# Substitutions in a minibinder directed at a bacterial YlxR domain-containing protein

The surface that the binder covers on its target, a bacterial YlxR domain-containing protein, has two chemically distinct parts. One is a largely nonpolar patch formed by strands and adjoining proline-bearing loops, and the other is an acidic loop near the amino terminus. All structures and effects on binding described here are computed predictions, not measurements.

Target sequence: MMPDPEAEFDPPGDEDEETGPNRRCIVTGTVRPKAELLRFVIAPDDSVVPDPNHRLPGRGIWLSAGRDVVNTAVAKRFFSRAARRPVTVPDDLAGRIETMLVRRCLDGLGLARRAGRAVCGFEKVCAEVRSGRAALILAARDASRDGREKVRALAAGHGGAGTIPVIELFDGTELGSVFGRDTAVHVCLSPGKLASRLVGESALLAGFRQGD

Starting minibinder, 66 residues: MSRRRYAGLPRKERRKARRLDTLLRWAVVILREAGKRGIISRADARKVVSRLEAVRRAMRREFEKR

The two are predicted to dock like this:
């Protein structure tokens, strides 16, 4: 503790003085890399605003990515405490975050499709896995048990690259919409920044949405 | 790494300058959104944003000389 008389009444306002790659969740106290946390800022109208790109002006307020953590922050007024003033929290903040993260993930998948870095369909996914071009598999969370078991076997049993991660956070209709289809059950992405970003965004979404 | 904006000013003046800068950055955010939504033309939004960013740069040059 380094007492500074001039800093005694320095409110945390809208200044961003934090440095380094890690931040602390104001609810759990847990310290994690920024990419694993949700950032919020207080807008000029005193409303709490999620900042998934980490670019909005102001002091960041950070939470672990979880529905229970966000609900606790709202119920126990953690945002007001961090801001040191009353703030307005949107209704169903956790649900809004889930919706936002789904949209971000699907937008990222769309970018990957347009860049030629994503394919859909079991046969095409198998071909990409066998050739070593698959870094990530998405499987519809509402797929049949058989469909999910086929993907797990494919991800685990294909040698050379080790186990390919499988994400089961999206409905078949959500995945299908990205490829201009009513539904899609199996999708894979090639190695690269787009796949890495989707893995990271999906890890955040996992705290708000269950896979089957 | 976080950069200390306006470090050449006394502490109270630094706080005011940083708060003003933060408000100007919010104005940029709001103007860009207004352009996307068609409330103002995208060209007008870009012009005003460009002027705001120039003001922010001028403020940093003036206050960091000290």
């Amino acid at each position: 503790m380094m007492p500074d008389p001039e800093a005694e009444f320095d409110p945390p306002g809208d200044e961003d003085e934090e440095t380094g790659p890690n931040r602390r969740c104001i609810v759990t106290g847990t310290v994690r890399p920024k990419a694993e946390l949700l950032r919020f800022v207080i807008a000029p109208d005193d409303s709490v605003v999620p900042d998934p790109n980490h670019r909005l002006p102001g002091r960041g307020i950070w939470l672990s990515a979880g529905r229970d953590v966000v609900n606790t922050a709202v119920a126990k007024r953690f945002f007001s405490r961090a801001a040191r003033r009353p703030v307005t929290v949107p209704d169903d903040l956790a649900g809004r975050i889930e919706t936002m993260l789904v949209r971000r993930c699907l937008d990222g998948l769309g970018l990957a499709r347009r860049a030629g870095r994503a394919v859909c369909g079991f046969e095409k996914v198998c071909a990409e896995v066998r050739s070593g071009r698959a870094a990530l598999i998405l499987a519809a969370r509402d797929a049949s048990r058989d469909g999910r078991e086929k993907v797990r076997a494919l991800a685990a049993g294909h040698g050379g690259a080790g186990t390919i991660p499988v994400i089961e956070l999206f409905d078949g209709t959500e995945l299908g919409s990205v490829f201009g289809r009513d539904t899609a059950v199996h999708v894979c992405l090639s190695p690269g920044k787009l796949a890495s970003r989707l893995v990271g965004e999906s890890a955040l979404l996992a705290g708000f949405r269950q896979g089957d | 790494m976080s950069r200390r904006r306006y470090a050449g000013l006394p502490r109270k003046e630094r706080r005011k300058a940083r708060r003003l800068d933060t408000l100007l950055r919010w104005a940029v955010v709001i103007l860009r959104e207004a352009g996307k939504r068609g409330i103002i033309s995208r060209a007008d939004a870009r012009k005003v944003v460009s002027r705001l960013e120039a003001v922010r740069r001028a403020m940093r040059r003036e206050f960091e000389k000290r």

The starting binder engages mainly through its first helix. Its Trp26 lies against target Val41, Ala43, Pro44, Leu56 and Pro57, and hydrogen-bonds to the backbone of Pro57. Binder Thr22, Arg25 and Val29 also meet that proline, with Val29 reaching target Leu56 as well. Binder Arg15 and Arg18 form salt bridges with target Asp10 and Glu17, respectively, and binder Ser2 rests on target Thr19. Each variant is made from, and compared with, the best design so far, called the incumbent.

1. The variant carrying p.Lys12Arg, p.Thr22Asn and p.Arg66Glu ranks about level with the starting design, which remains the incumbent. Binder Asn22 keeps the contact that threonine makes with target Pro57 and adds a hydrogen bond to the backbone of target Asp14, a role well suited to an amide. Binder positions 12 and 66 make no lasting contact before or after. As the pose shifts, binder Arg11 gains a salt bridge to target Asp10 while binder Val29 leaves target Pro57, so gains and losses may cancel.

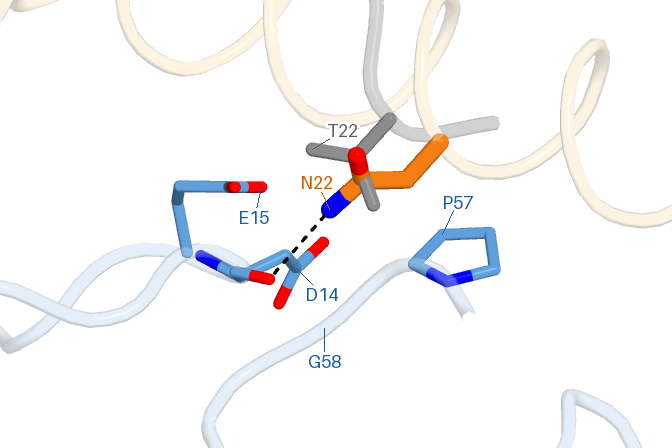
The p.Thr22Asn substitution, with the old side chain in gray, the new one in orange, and target Asp14, Glu15, Pro57 and Gly58 in blue. Only one of the repeated predictions is pictured each time, with dashes for its possible hydrogen bonds; the description keeps to bonds found in a majority of the models.

2. Combining p.Arg15His with p.Trp26Leu is computed to be strongly unfavorable. The variant cannot be placed reliably on the target, so its contacts are unknown. Histidine, being mostly neutral, is a poor substitute in the salt bridge to target Asp10, and leucine has neither the broad face nor the side-chain hydrogen-bond donor that tryptophan offers the nonpolar patch. Either loss could contribute.

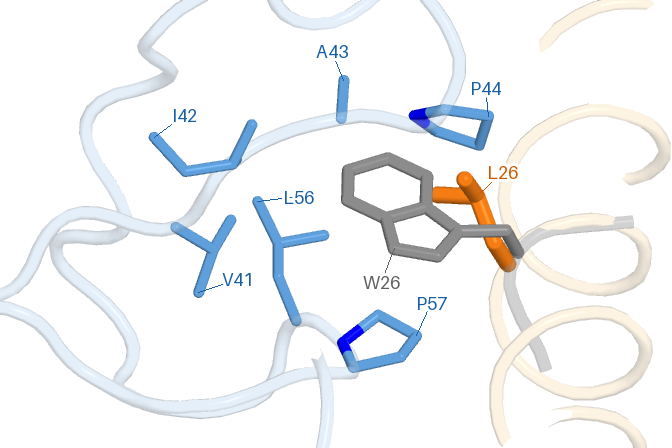
The p.Trp26Leu substitution laid onto the earlier pose, with target Val41, Ile42, Ala43, Pro44, Leu56 and Pro57.

3. With p.Arg11Ile and p.Arg25Tyr, both in the first helix, the design ranks far lower and has no dependable pose. In the incumbent, Arg11 has no stable partner, whereas Arg25 lies against target Pro57. A rigid aromatic ring may fit there less well than a flexible arginine, and removing two positive charges may also reduce attraction to the acidic loop.

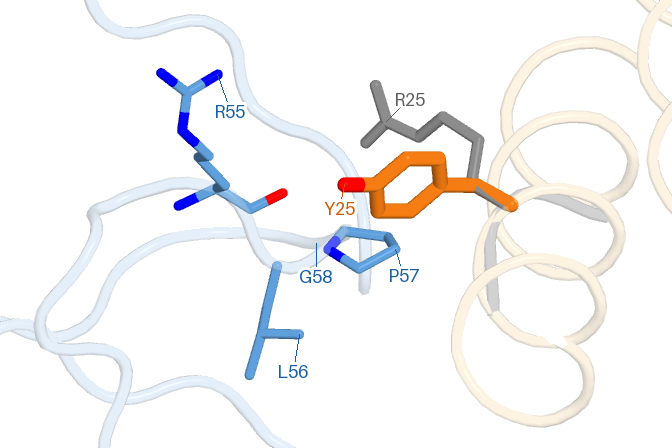
The p.Arg25Tyr substitution laid onto the earlier pose, beside target Arg55, Leu56, Pro57 and Gly58.

4. The pair p.Thr22Ala and p.Leu23Val is inferior by the score. Both shorten side chains of the first helix: Ala22 loses the contact with target Pro57, and Val23 gives up leucine's glancing touch on target Pro44. The pose moves, and binder Trp26 parts from target Leu56. These neighbors may therefore help to seat the tryptophan, although their individual shares are unresolved.

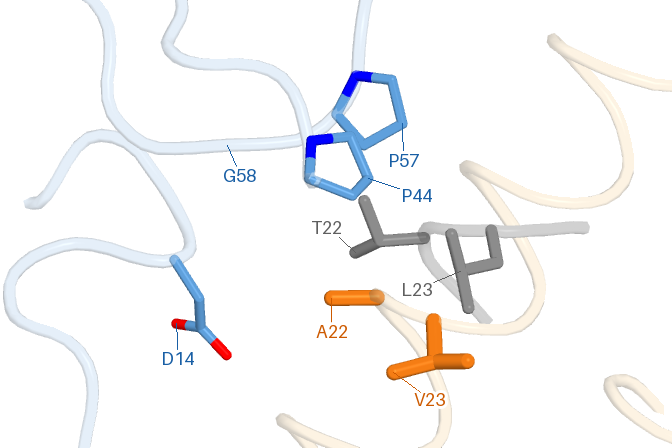
The p.Thr22Ala and p.Leu23Val substitutions, with target Asp14, Pro44, Pro57 and Gly58.

5. Introducing p.Ser2Asn and p.Arg15His leaves the ranking essentially unchanged, and neither is retained. Binder loop residue 2 trades its contact with target Thr19 for a light brush with Glu15 and Asp16. Binder His15 only grazes target Asp10, Pro11 and Asp14, and in the shifted pose binder Thr22 leaves target Pro57. The salt bridge from Arg15 thus seems dispensable, which points to leucine at binder position 26 as the likelier liability in variant 2.

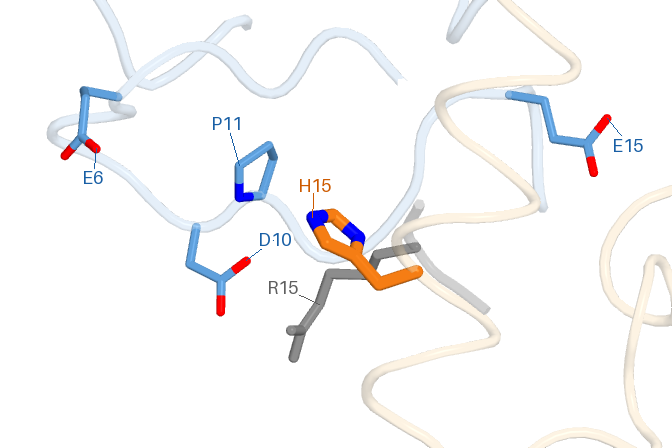
The p.Arg15His substitution near target Glu6, Asp10, Pro11 and Glu15.

6. Together, p.Arg11Gln, p.Leu23Asp and p.Val29Ile rank lower than the incumbent. The pose shifts, and binder position 11 still has no regular partner. Binder Asp23 loses the faint contact with target Pro44, while Ile29 keeps target Pro57 but not Leu56. A carboxylate beside a nonpolar patch is plausibly costly, because it prefers to stay hydrated, but the other substitutions may share responsibility.

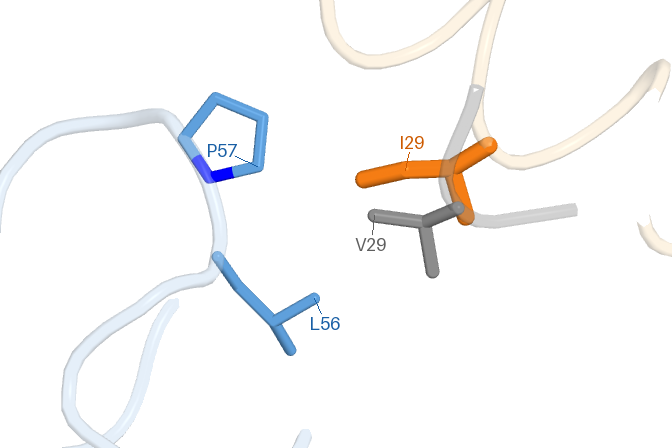
The p.Val29Ile substitution beside target Leu56 and Pro57.

7. The combination of p.Thr22Asn, p.Arg37Asn and p.Arg42Glu is computed to be roughly neutral and is not carried forward. Binder Asn22 preserves the contact with target Pro57 and now hydrogen-bonds to both the backbone and the side chain of target Asp14. Binder positions 37 and 42, in the first and second helices, stay out of steady contact. Binder Arg25 gains a hydrogen bond to the backbone of target Arg55, while Val29 loses target Pro57. Extra hydrogen bonds need not bring a net gain, perhaps because they replace bonds to water.

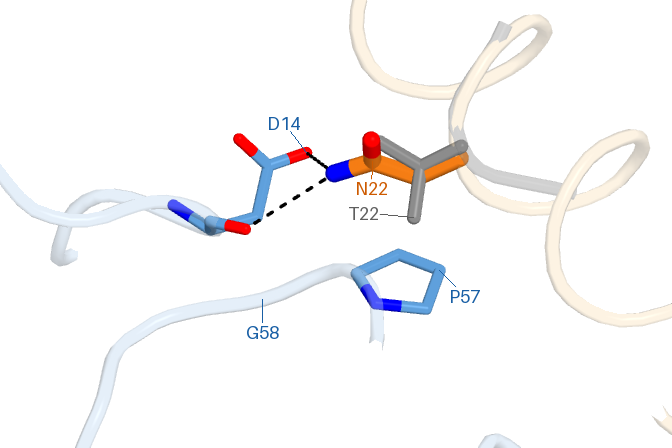
The p.Thr22Asn substitution with target Asp14, Pro57 and Gly58.

8. A variant bearing p.Arg15Asn, p.Arg18Asn and p.Trp26Met ranks alongside the incumbent without displacing it. Its pose is different, and both original salt bridges are gone. Binder Asn15 instead hydrogen-bonds to the backbone of target Ala7 and Phe9 and touches Glu8, while binder Asn18 lies against target Phe9 and Pro11. Binder Met26 keeps target Ala43, Leu56 and Pro57 and adds Val49, but loses Val41, Pro44 and the backbone hydrogen bond. Flexible methionine may adapt to the patch, at least when the loop contacts are rearranged with it.

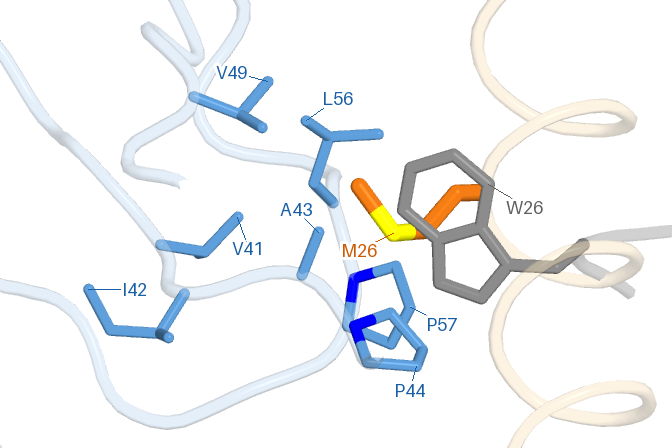
The p.Trp26Met substitution among target Val41, Ile42, Ala43, Pro44, Val49, Leu56 and Pro57.

9. Pairing p.Arg11Lys with p.Arg25Tyr gives a design far inferior by the score, with no trustworthy placement. Lysine conserves the charge at binder position 11, yet the result matches variant 3. The shared tyrosine, replacing the arginine that rests on target Pro57, is therefore the probable cause, although it is not tested alone.

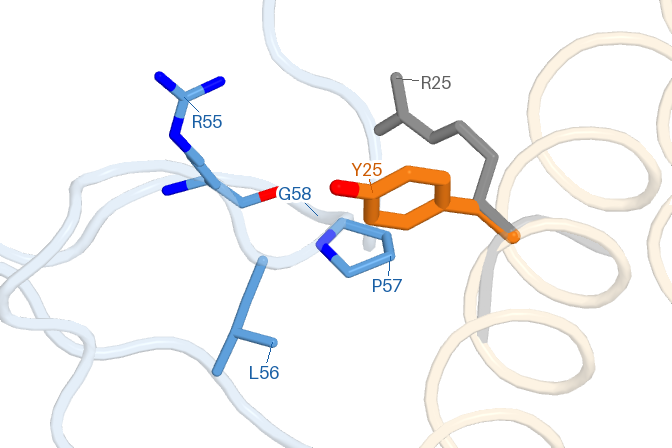
The p.Arg25Tyr substitution superimposed on the earlier pose, with target Arg55, Leu56, Pro57 and Gly58.

10. The substitutions p.Arg15Glu, p.Thr22Ala and p.Trp26Ile are jointly computed to be highly unfavorable. No reliable pose emerges, so only the former contacts guide interpretation. Glutamate would set a like charge opposite target Asp10, alanine offers less surface to target Pro57, and short, branched isoleucine probably cannot span the patch as tryptophan does.

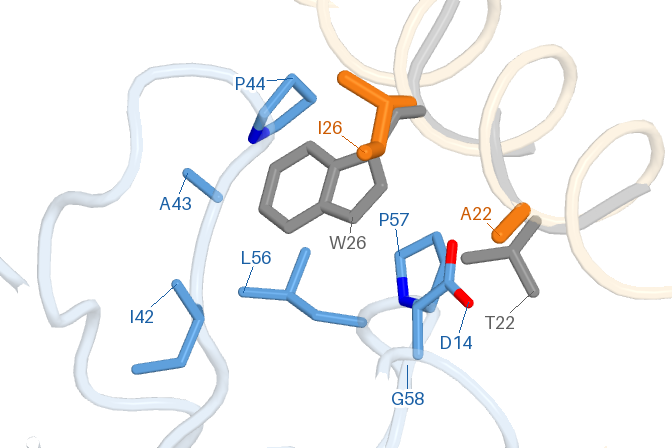
The p.Trp26Ile and p.Thr22Ala substitutions laid onto the earlier pose, with target Asp14, Ala43, Pro44, Leu56 and Pro57.

11. When p.Trp26Phe accompanies p.Val29Ala, the design ranks much lower, and its pose is too uncertain to assign contacts. Phenylalanine is aromatic, but it is smaller than tryptophan and lacks the ring NH that can bond to the backbone of target Pro57. Alanine removes much of the side chain that covers target Leu56 and Pro57. An aromatic ring at binder position 26 appears insufficient, at least with position 29 also trimmed.

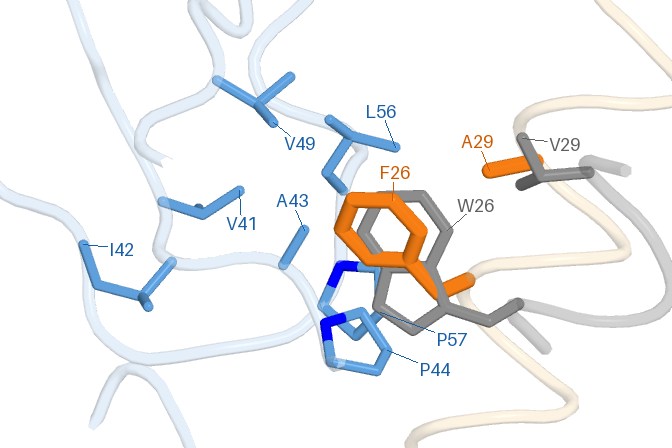
The p.Trp26Phe and p.Val29Ala substitutions, with target Val41, Ala43, Pro44, Val49, Leu56 and Pro57.

12. The variant with p.Arg15Glu, p.Trp26Ile and p.Val28Ile is markedly inferior by the score and cannot be positioned with confidence. Binder Val28 makes no persistent contact in the incumbent, and Thr22 is intact here. The two substitutions shared with variant 10 are thus the likely cause, through charge reversal near target Asp10, poorer coverage of the nonpolar patch, or both.

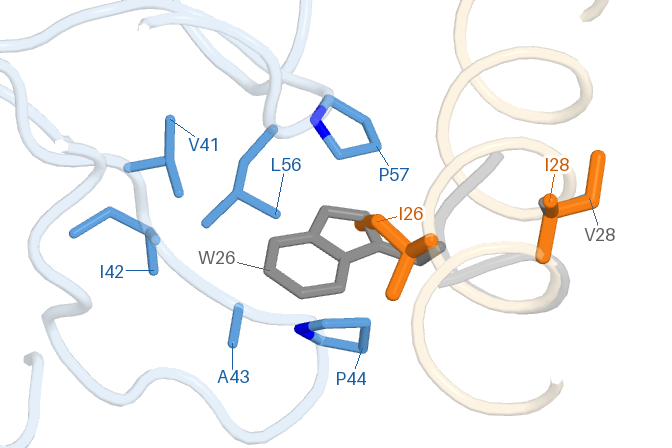
The p.Trp26Ile and p.Val28Ile substitutions laid onto the earlier pose, with target Val41, Ile42, Ala43, Pro44, Leu56 and Pro57.

13. With p.Thr22Asn, p.Ile40Lys and p.Ala58Gly, the design ranks higher and becomes the incumbent. Binder Asn22 meets target Pro57 as threonine does, and neither loop position 40 nor second-helix position 58 has a stable contact before or after. The pose shifts, however, and the second helix joins the interface: binder Ala54 rests on target Pro44 and Asp45, and binder Val55 on Pro44. This wider footprint plausibly explains the gain. No single substitution can be credited, particularly as Asn22 also occurs in the neutral variants 1 and 7.

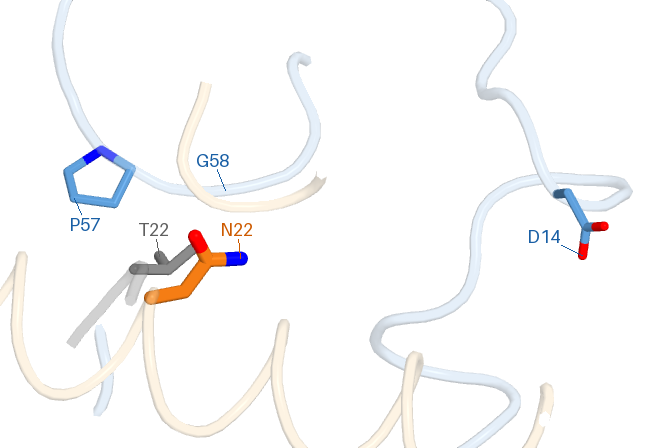
The p.Thr22Asn substitution beside target Asp14, Pro57 and Gly58.

14. Applied to the new incumbent, the reversion p.Lys40Ile together with p.Lys47Glu is computed to be unfavorable, so both lysines stay. Neither binder position, one in the loop and one in the second helix, steadily engages the target in either design. Nevertheless the pose moves, and binder Ala54 and Val55 lose their contacts in the region of target Pro44 and Asp45. Lys40 may indirectly support the two-helix pose, but the charge reversal at position 47 could equally be responsible.

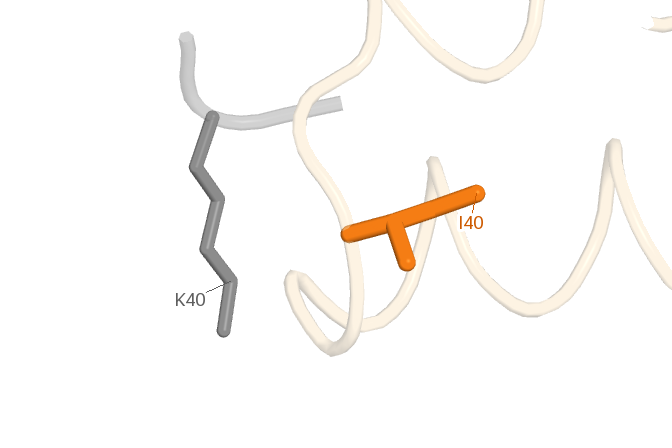
The p.Lys40Ile substitution, with the old binder laid onto the new pose and no target residue near enough to draw.

15. The variant combining p.Tyr6Phe and p.Ala45Leu is superior by the score and replaces the incumbent. The first substitution removes a hydroxyl from the binder's amino-terminal loop, and the second enlarges a nonpolar side chain in its second helix. The pose shifts, but neither position holds a contact with the target before or after, so the contacts do not explain the improvement.

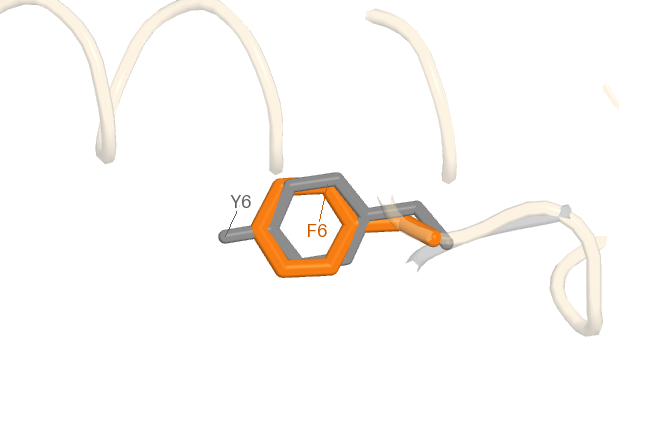
The p.Tyr6Phe substitution, with no target residue near enough to draw.

Variant 15 is the best design overall. It carries p.Tyr6Phe, p.Thr22Asn, p.Ile40Lys, p.Ala45Leu and p.Ala58Gly, ranks far higher than the starting design, and has a confidently predicted interface.

Final sequence: MSRRRFAGLPRKERRKARRLDNLLRWAVVILREAGKRGIKSRADLRKVVSRLEAVRRGMRREFEKR

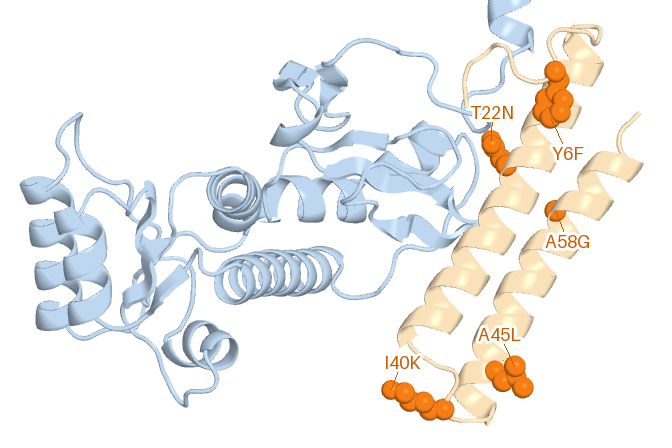
The whole final complex, with the target in pale blue, the binder in pale orange, and side chains that differ from the start as orange spheres.

The predictions favor a binder that covers the nonpolar patch with a large side chain and surrounds it with supporting contacts. Binder Trp26 fills this role, spanning target Val41, Ala43, Pro44, Leu56 and Pro57 and hydrogen-bonding to the Pro57 backbone. Around it, the binder places flexible Arg25 on target Pro57, and aliphatic Leu23 and Val29 on target Pro44 and Leu56, respectively. Small nonpolar Ala54 and Val55 in its second helix extend the coverage around target Pro44. Polar and basic side chains suit the acidic loop, although the exact pairings vary. In the final design, binder Asn22 bonds to the backbone of target Asp14 while touching Pro57, binder Arg18 forms salt bridges with target Asp10 and Glu15, and binder Arg15 lies against Asp10.

The predictions disfavor variants with leucine, isoleucine or phenylalanine at binder position 26, where methionine is tolerated in one rearranged pose. They also disfavor those with tyrosine at 25, glutamate at 15, alanine at 22, valine or aspartate at 23, alanine or isoleucine at 29, or the joint replacement of Lys40 and Lys47. Because every variant combines substitutions, each of these positional preferences remains an inference.